Engineer: The target is a bacterial HEPN domain-containing protein: MTARKLNWNRWMQDGDQFLKGATPKGVKSILGNTVRYNLLSMSLEGYIMAILDYHHNMPQNHTYSDLIYGLEEVMPIDETLKTRILKYENIQSICSLEKYHRSEPTDEDLVDLFGAIQEISKMAHETCIASI

The starting design is this nanobody: EVKLVESGGGLVQPGGSLRLSCAASGFDFFFNLMGWYRQTPGKQRDLVADILGGGAPDYGDSVKGRFTISRDNTKNTVYLQMNSLKPEDTAVYYCAAFELFSEDSGYWGQGTQVTVSS

Predicted starting complex, target first:
Amino acid sequence: MTARKLNWNRWMQDGDQFLKGATPKGVKSILGNTVRYNLLSMSLEGYIMAILDYHHNMPQNHTYSDLIYGLEEVMPIDETLKTRILKYENIQSICSLEKYHRSEPTDEDLVDLFGAIQEISKMAHETCIASI
Amino acid sequence: EVKLVESGGGLVQPGGSLRLSCAASGFDFFFNLMGWYRQTPGKQRDLVADILGGGAPDYGDSVKGRFTISRDNTKNTVYLQMNSLKPEDTAVYYCAAFELFSEDSGYWGQGTQVTVSS
Repeated sequence: MTARKLNWNRWMQDGDQFLKGATPKGVKSILGNTVRYNLLSMSLEGYIMAILDYHHNMPQNHTYSDLIYGLEEVMPIDETLKTRILKYENIQSICSLEKYHRSEPTDEDLVDLFGAIQEISKMAHETCIASI
Repeated sequence: EVKLVESGGGLVQPGGSLRLSCAASGFDFFFNLMGWYRQTPGKQRDLVADILGGGAPDYGDSVKGRFTISRDNTKNTVYLQMNSLKPEDTAVYYCAAFELFSEDSGYWGQGTQVTVSS
């Protein structure tokens, strides 16, 4: 079986494009941290879905927890990396009746999340691209 | 010790093609934004193209559609394929590597001359 028959390449491209869009260097100086967090979340989803699609282990939901659980079913993941990612799952949590309050991610939150996603990006490229 | 070594420059006629290479060592290649910049005398270095470790190339407006950046993470090498070259593309081309979210200057090669002339 060749990996070209699977949708993992499209997920990988999404991961790369969203990560680049969230990058501060020479790009998006006008974007707020909420928008950058959303782009990073979509990037994380893209990379993990690429790995899961490559392994035919597609989750039903795409929360950080669902993605990480699915990833753990097909490969080991460093516990520190897992903790870093899951820390940001609910940073902008909104309850239906309590939507009046939410925290904006800090610059430090985004730097940390970005670094964690780069590690996931490397795992995805080593799994999907290097294997072909 | 960080090294960026460019190669592939030279003299070419208008409409011609060149392929630049940049061999990198001494740092974590995948985690650096790799790019090509160019400089003409008396001017600042201009971005030609850059690319993240996993992909997502971006280009300066004047080279879009003519130049293609790529990288091979197994060889720690970034490339610039330059097609349909114009006299305005004449410059010293530099390879650069940047750690994202760092305010530091990044790493730069010594440059390779590209001359487009009749």

How does it sit on the target?

Analyst: It covers a mostly helical surface and an adjoining loop. Numbering runs sequentially along each chain. In CDR1, F30 and F31 lie against the target helix spanning Q118 to H125. In CDR2, L52 and A56 pack around target K20, which forms a salt bridge with binder D50. In CDR3, L100 and F101 meet target F114. All structures and binding changes here are computed predictions, unconfirmed by measurement. Each mutant is compared with the working design, the best so far.

Engineer: What does A56V do?

Analyst: A56 rests against target D16, Q17 and K20, with a backbone hydrogen bond to K20. The mutant is predicted to bind more weakly. It has no reliable pose, so I can only infer that branched valine crowds this spot.

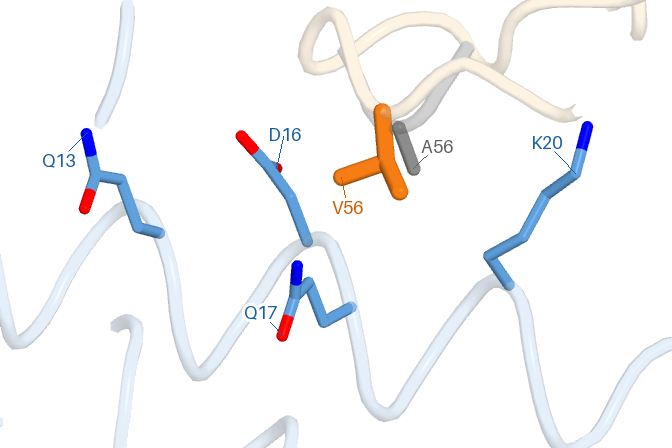
A56V beside target D16, Q17 and K20, with the old side chain gray, the new one orange and target residues blue. Here and below, any dashes link polar atoms that lie close in one sampled model; the text goes by what most predictions agree on, which may be fewer bonds.

Engineer: And F101V, in CDR3?

Analyst: F101 touches target P24, R36, V111 and F114. Predicted binding is about the same, so phenylalanine stays. The pose shifts: valine keeps V111 and makes a backbone hydrogen bond to R36. New contacts from binder L33, F98 and E103 to target P24 through G26 may offset the missing ring.

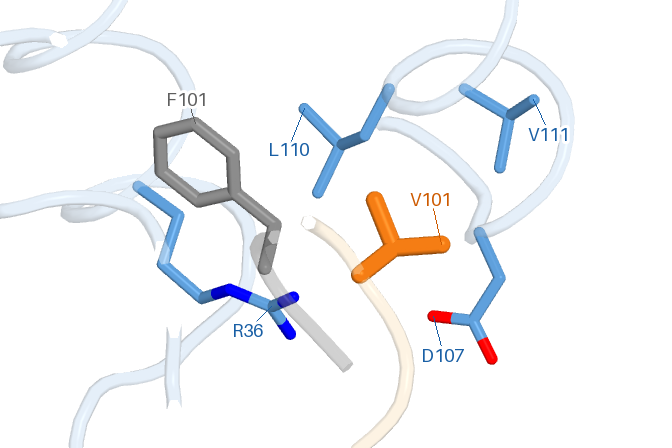
F101V near target R36 and V111, with the old binder laid onto the new pose.

Engineer: What about G53Q?

Analyst: G53, in CDR2, has no stable contact with the target. Expected affinity hardly changes, and the mutation is set aside. Glutamine hydrogen-bonds to target S121, and binder D58 gains a salt bridge to target K20, but binder G54 loses its bond to target H125. Gains and losses may cancel.

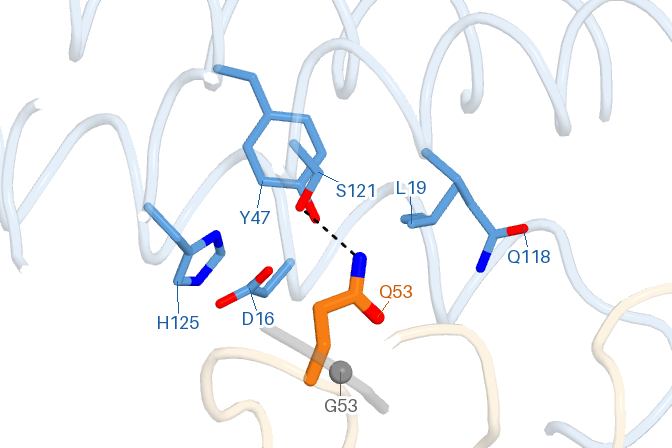
G53Q with target Q118, S121 and H125.

Engineer: How does F30N fare?

Analyst: F30 lies against target S121, K122 and H125. The modelled interface deteriorates sharply, leaving no dependable pose. A small polar amide probably cannot replace the broad ring against histidine and the hydrocarbon stem of lysine.

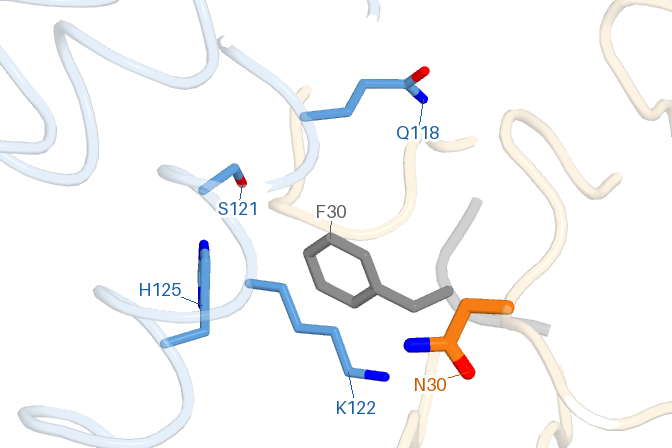
F30N laid onto the earlier design's pose, near target S121, K122 and H125.

Engineer: Suppose F30N comes with G54L.

Analyst: Alongside F30's helix contacts, G54 in CDR2 makes a backbone hydrogen bond to target H125. This mutant is predicted to bind far more weakly, and its placement is uncertain. F30N alone does similar damage, so leucine's effect cannot be read.

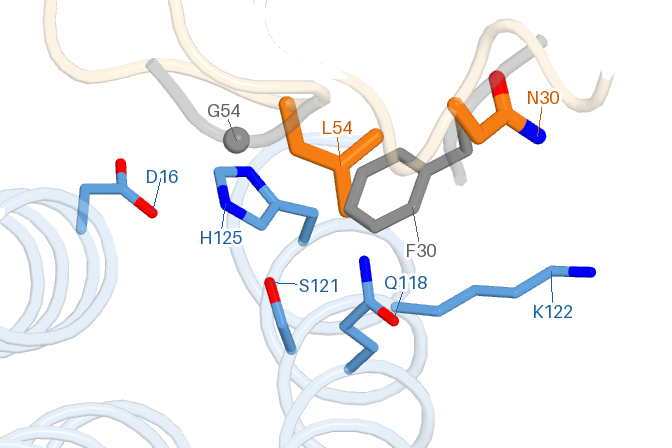
F30N and G54L with target S121, K122 and H125.

Engineer: What happens with G55T?

Analyst: G55, also in CDR2, only grazes target D16. The mutation is expected to reduce affinity greatly. No trustworthy pose emerges, and so faint a contact doesn't explain the loss. The loop may need a backbone shape that glycine adopts easily, or may lack room for threonine.

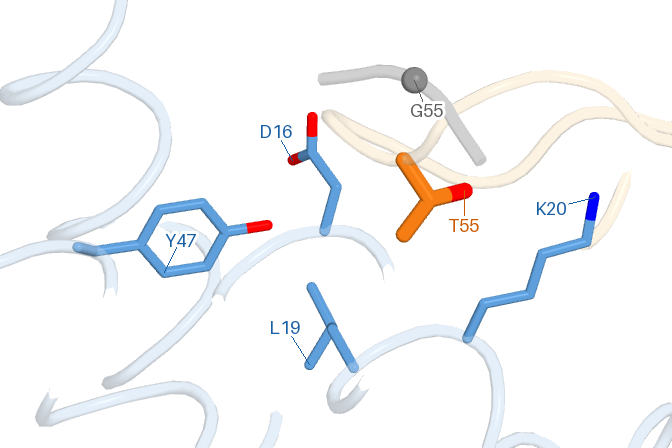
G55T near target D16, L19 and K20.

Engineer: Back in CDR1, what about F31T?

Analyst: F31 covers target Q118, E119 and K122. The modelled interface holds roughly level, and the working design is unchanged. Threonine just brushes Q118, and binder F30 slips off target S121. The ring at 31 appears more dispensable than its neighbor.

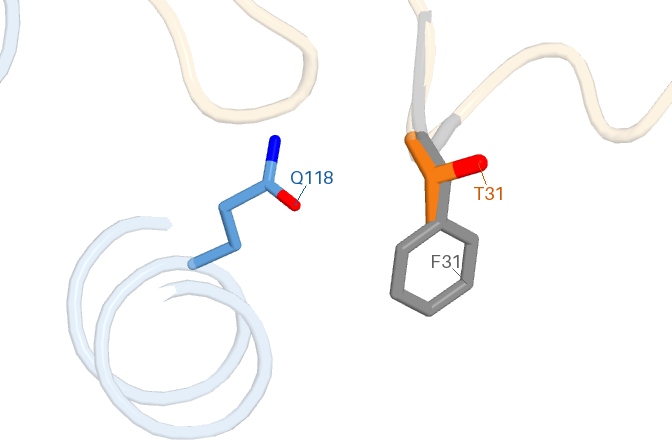
F31T beside target Q118, with the old binder laid onto the new pose.

Engineer: And F30P together with L100Y?

Analyst: F30 leans on the helix around target K122, while L100 touches target T23 and F114. The pair is predicted to bind much more weakly, with no reliable pose. Proline removes the aromatic ring and tyrosine may be too bulky, but their effects aren't separated.

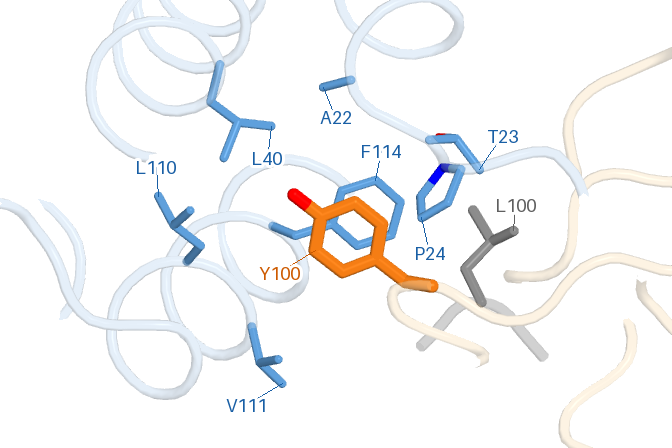
L100Y among target T23, P24 and F114.

Engineer: What if those positions take F30T and L100R?

Analyst: The same contacts, around target K122 and F114, are at stake. The modelled interface deteriorates severely, and the binder cannot be placed with confidence. Losing F30 could suffice, though a charged arginine may also suit the nonpolar F114 surface poorly.

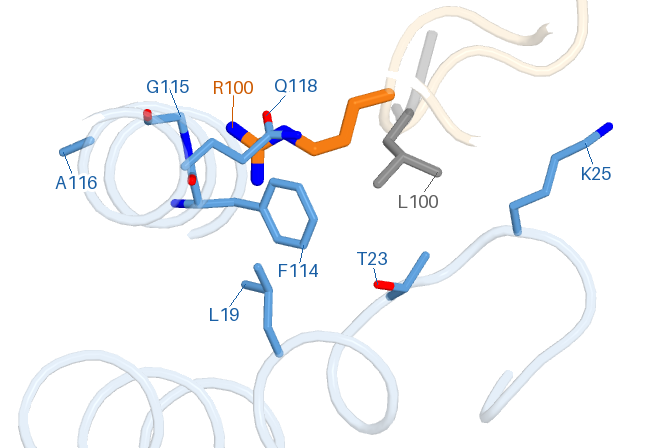
L100R laid onto the earlier design's pose, near target T23, K25 and F114.

Engineer: How about G54Y with F101H?

Analyst: G54 bonds to target H125, and F101 spans target P24, R36, V111 and F114. Affinity is expected to stay similar, so neither is kept. Tyrosine lies against target K122 and H125, while histidine retains V111 and F114 and makes a backbone hydrogen bond to R36. Both sites seem adaptable, at least together.

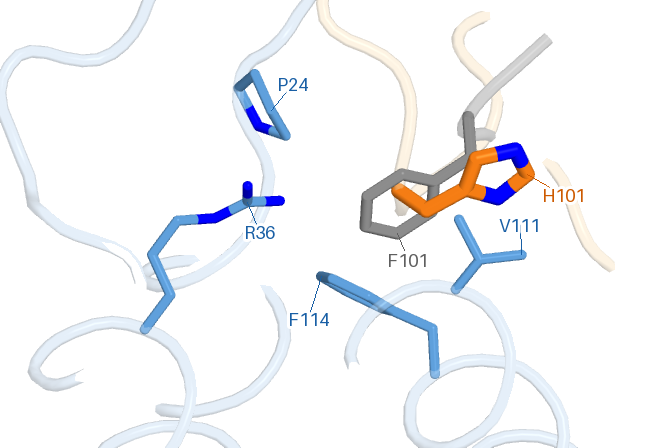
F101H with target P24, R36, V111 and F114.

Engineer: What do F31V and L100V give?

Analyst: F31 meets target Q118, E119 and K122, and L100 meets target T23 and F114. Predicted binding barely moves, and the working design stands. V31 only skims the target, but V100 preserves leucine's contacts, suggesting that a smaller nonpolar side chain is enough there.

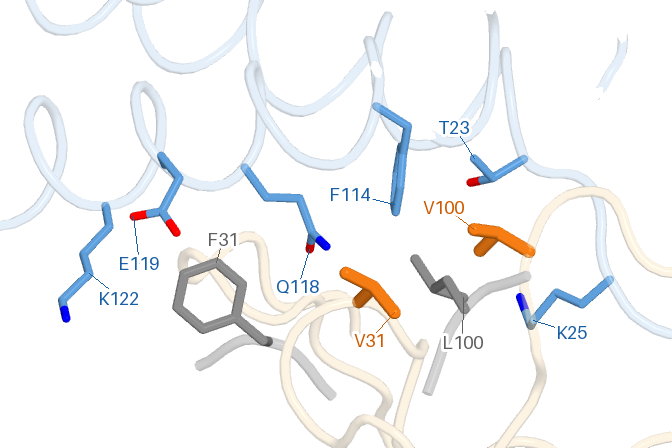
L100V and F31V with target T23, F114, Q118 and K122.

Engineer: And F31L with L52K?

Analyst: F31 sits by target Q118, and L52 rests on target L19 and K20. These mutations are expected to reduce affinity sharply, and no credible pose results. Since position 31 tolerates other changes, I suspect L52K, which puts a positive charge beside the target's lysine, but it isn't tested alone.

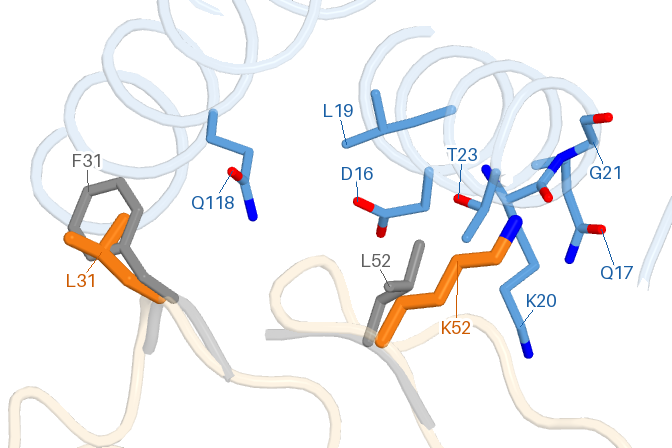
F31L and L52K laid onto the earlier design's pose, near target L19, K20 and Q118.

Engineer: What does L100P do?

Analyst: L100 contacts target T23 and F114. This mutant is predicted to bind far more tightly and becomes the working design. Proline keeps only F114, while binder L33 gains target K25. That L33 contact also appears in neutral mutants, so contacts hardly explain the gain. Proline restricts the backbone and may hold CDR3 in a shape that fits, which valine would do less well.

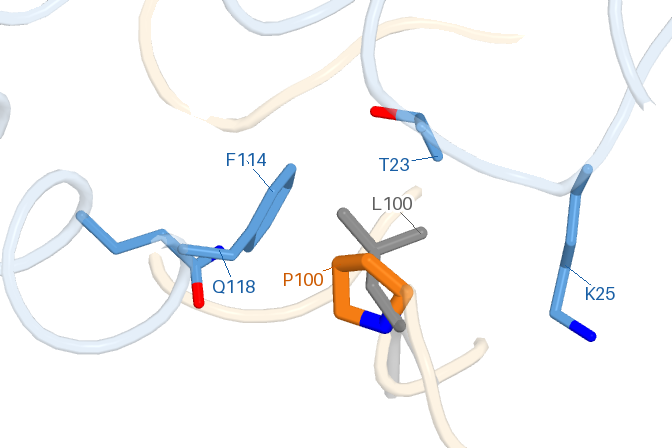
L100P with target T23, K25 and F114.

Engineer: On that background, what about G53Q with P57A?

Analyst: Neither CDR2 residue touches the target consistently. The modelled interface improves, and both mutations are carried forward. Q53 packs against target Q118 and hydrogen-bonds to its backbone and side chain, as well as to target S121. A57 scarcely reaches target K20, and binder F30 loses S121. Glutamine's amide can both donate and accept hydrogen bonds, which suits this polar patch. Still, G53Q alone is neutral in the starting design, so the gain may depend on A57 or P100.

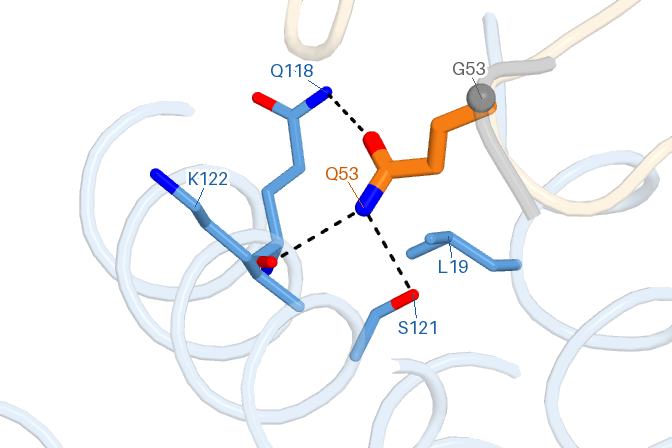
G53Q with target L19, Q118, S121 and K122.

Engineer: How do F30Q and Q53H fare?

Analyst: F30 now rests on target K122, and Q53 bonds to target Q118 and S121. The mutant is predicted to bind much more weakly, without a dependable pose. Histidine may not reproduce glutamine's bonds, but every mutant lacking F30 fares this badly, so Q53H may not be to blame.

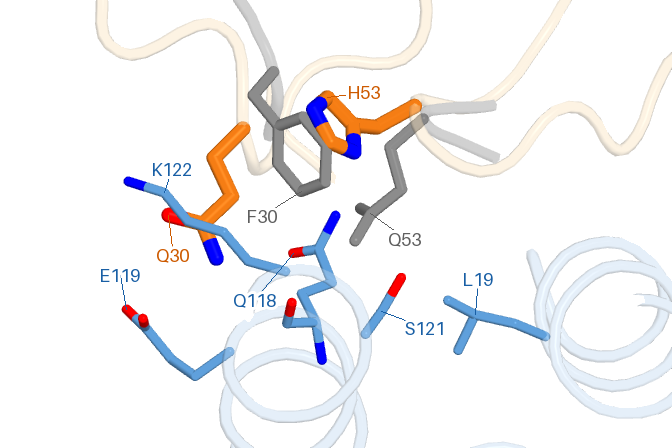
Q53H and F30Q laid onto the earlier design's pose, near target Q118, S121 and K122.

Engineer: What about A56E with S102P?

Analyst: A56 touches target D16, Q17 and K20, while S102 in CDR3 grazes target K25. The pair is expected to reduce affinity and is dropped. Glutamate keeps alanine's partners, and P102 makes no lasting contact. As with valine, size at 56 may matter, and target D16 could repel the acid. Proline could also distort CDR3.

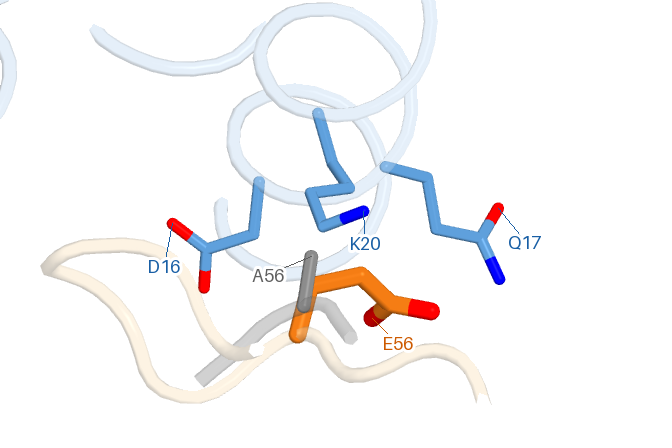
A56E beside target D16, Q17 and K20.

Engineer: And F101Y with S102D?

Analyst: F101 now lies against target P24, L110, V111 and F114, with S102 lightly touching target K25. The mutations are expected to enhance affinity, and both are kept. Tyrosine retains all but L110, and aspartate has no stable contact, so contacts don't account for the gain. Longer-range attraction between binder D102 and target K25 is possible, but neither mutation can be credited alone.

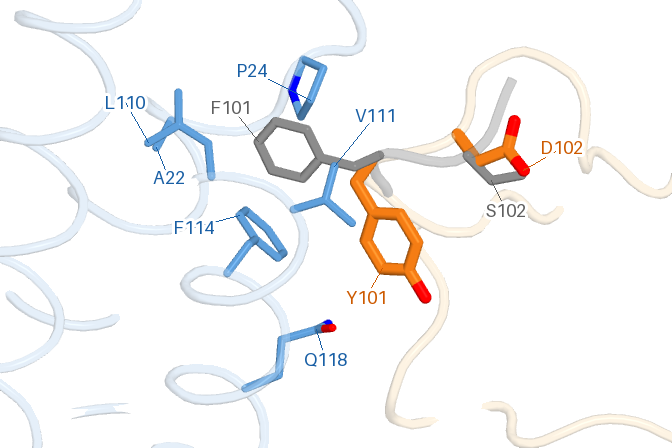
F101Y and S102D with target P24, L110, V111 and F114.

Engineer: Which design is best overall?

Analyst: The one carrying G53Q, P57A, L100P, F101Y and S102D. It is predicted to bind far more tightly than the start, with a confidently modelled interface.

Its sequence is: EVKLVESGGGLVQPGGSLRLSCAASGFDFFFNLMGWYRQTPGKQRDLVADILQGGAADYGDSVKGRFTISRDNTKNTVYLQMNSLKPEDTAVYYCAAFEPYDEDSGYWGQGTQVTVSS

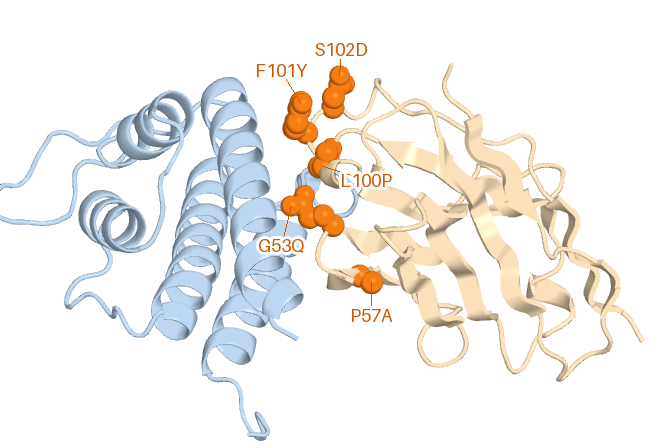
The whole final complex, with the target pale blue, the binder pale orange and side chains that differ from the start as orange spheres.

Engineer: What does this target want from a binder?

Analyst: Along the target helix bearing Q118, S121 and K122, the predictions favor phenylalanine at binder position 30 and a hydrogen-bonding glutamine at 53, the latter in company with A57 and P100. Position 31 tolerates smaller side chains.

Around target K20, they favor acidic partners at binder positions 50 and 58, a nonpolar leucine at 52, glycine at 55 and a small alanine at 56.

At target F114, they favor proline at binder position 100, the clearest single gain. Position 101 is more permissive, with tyrosine covering target P24, V111 and F114 and doing best when paired with binder D102. Binder L33 and F98 add packing against target K25.

The predictions argue against replacing binder F30 or enlarging positions 55 and 56. Lysine at 52, tyrosine or arginine at 100, and proline at 102 also look unfavorable, though each appears only alongside another mutation.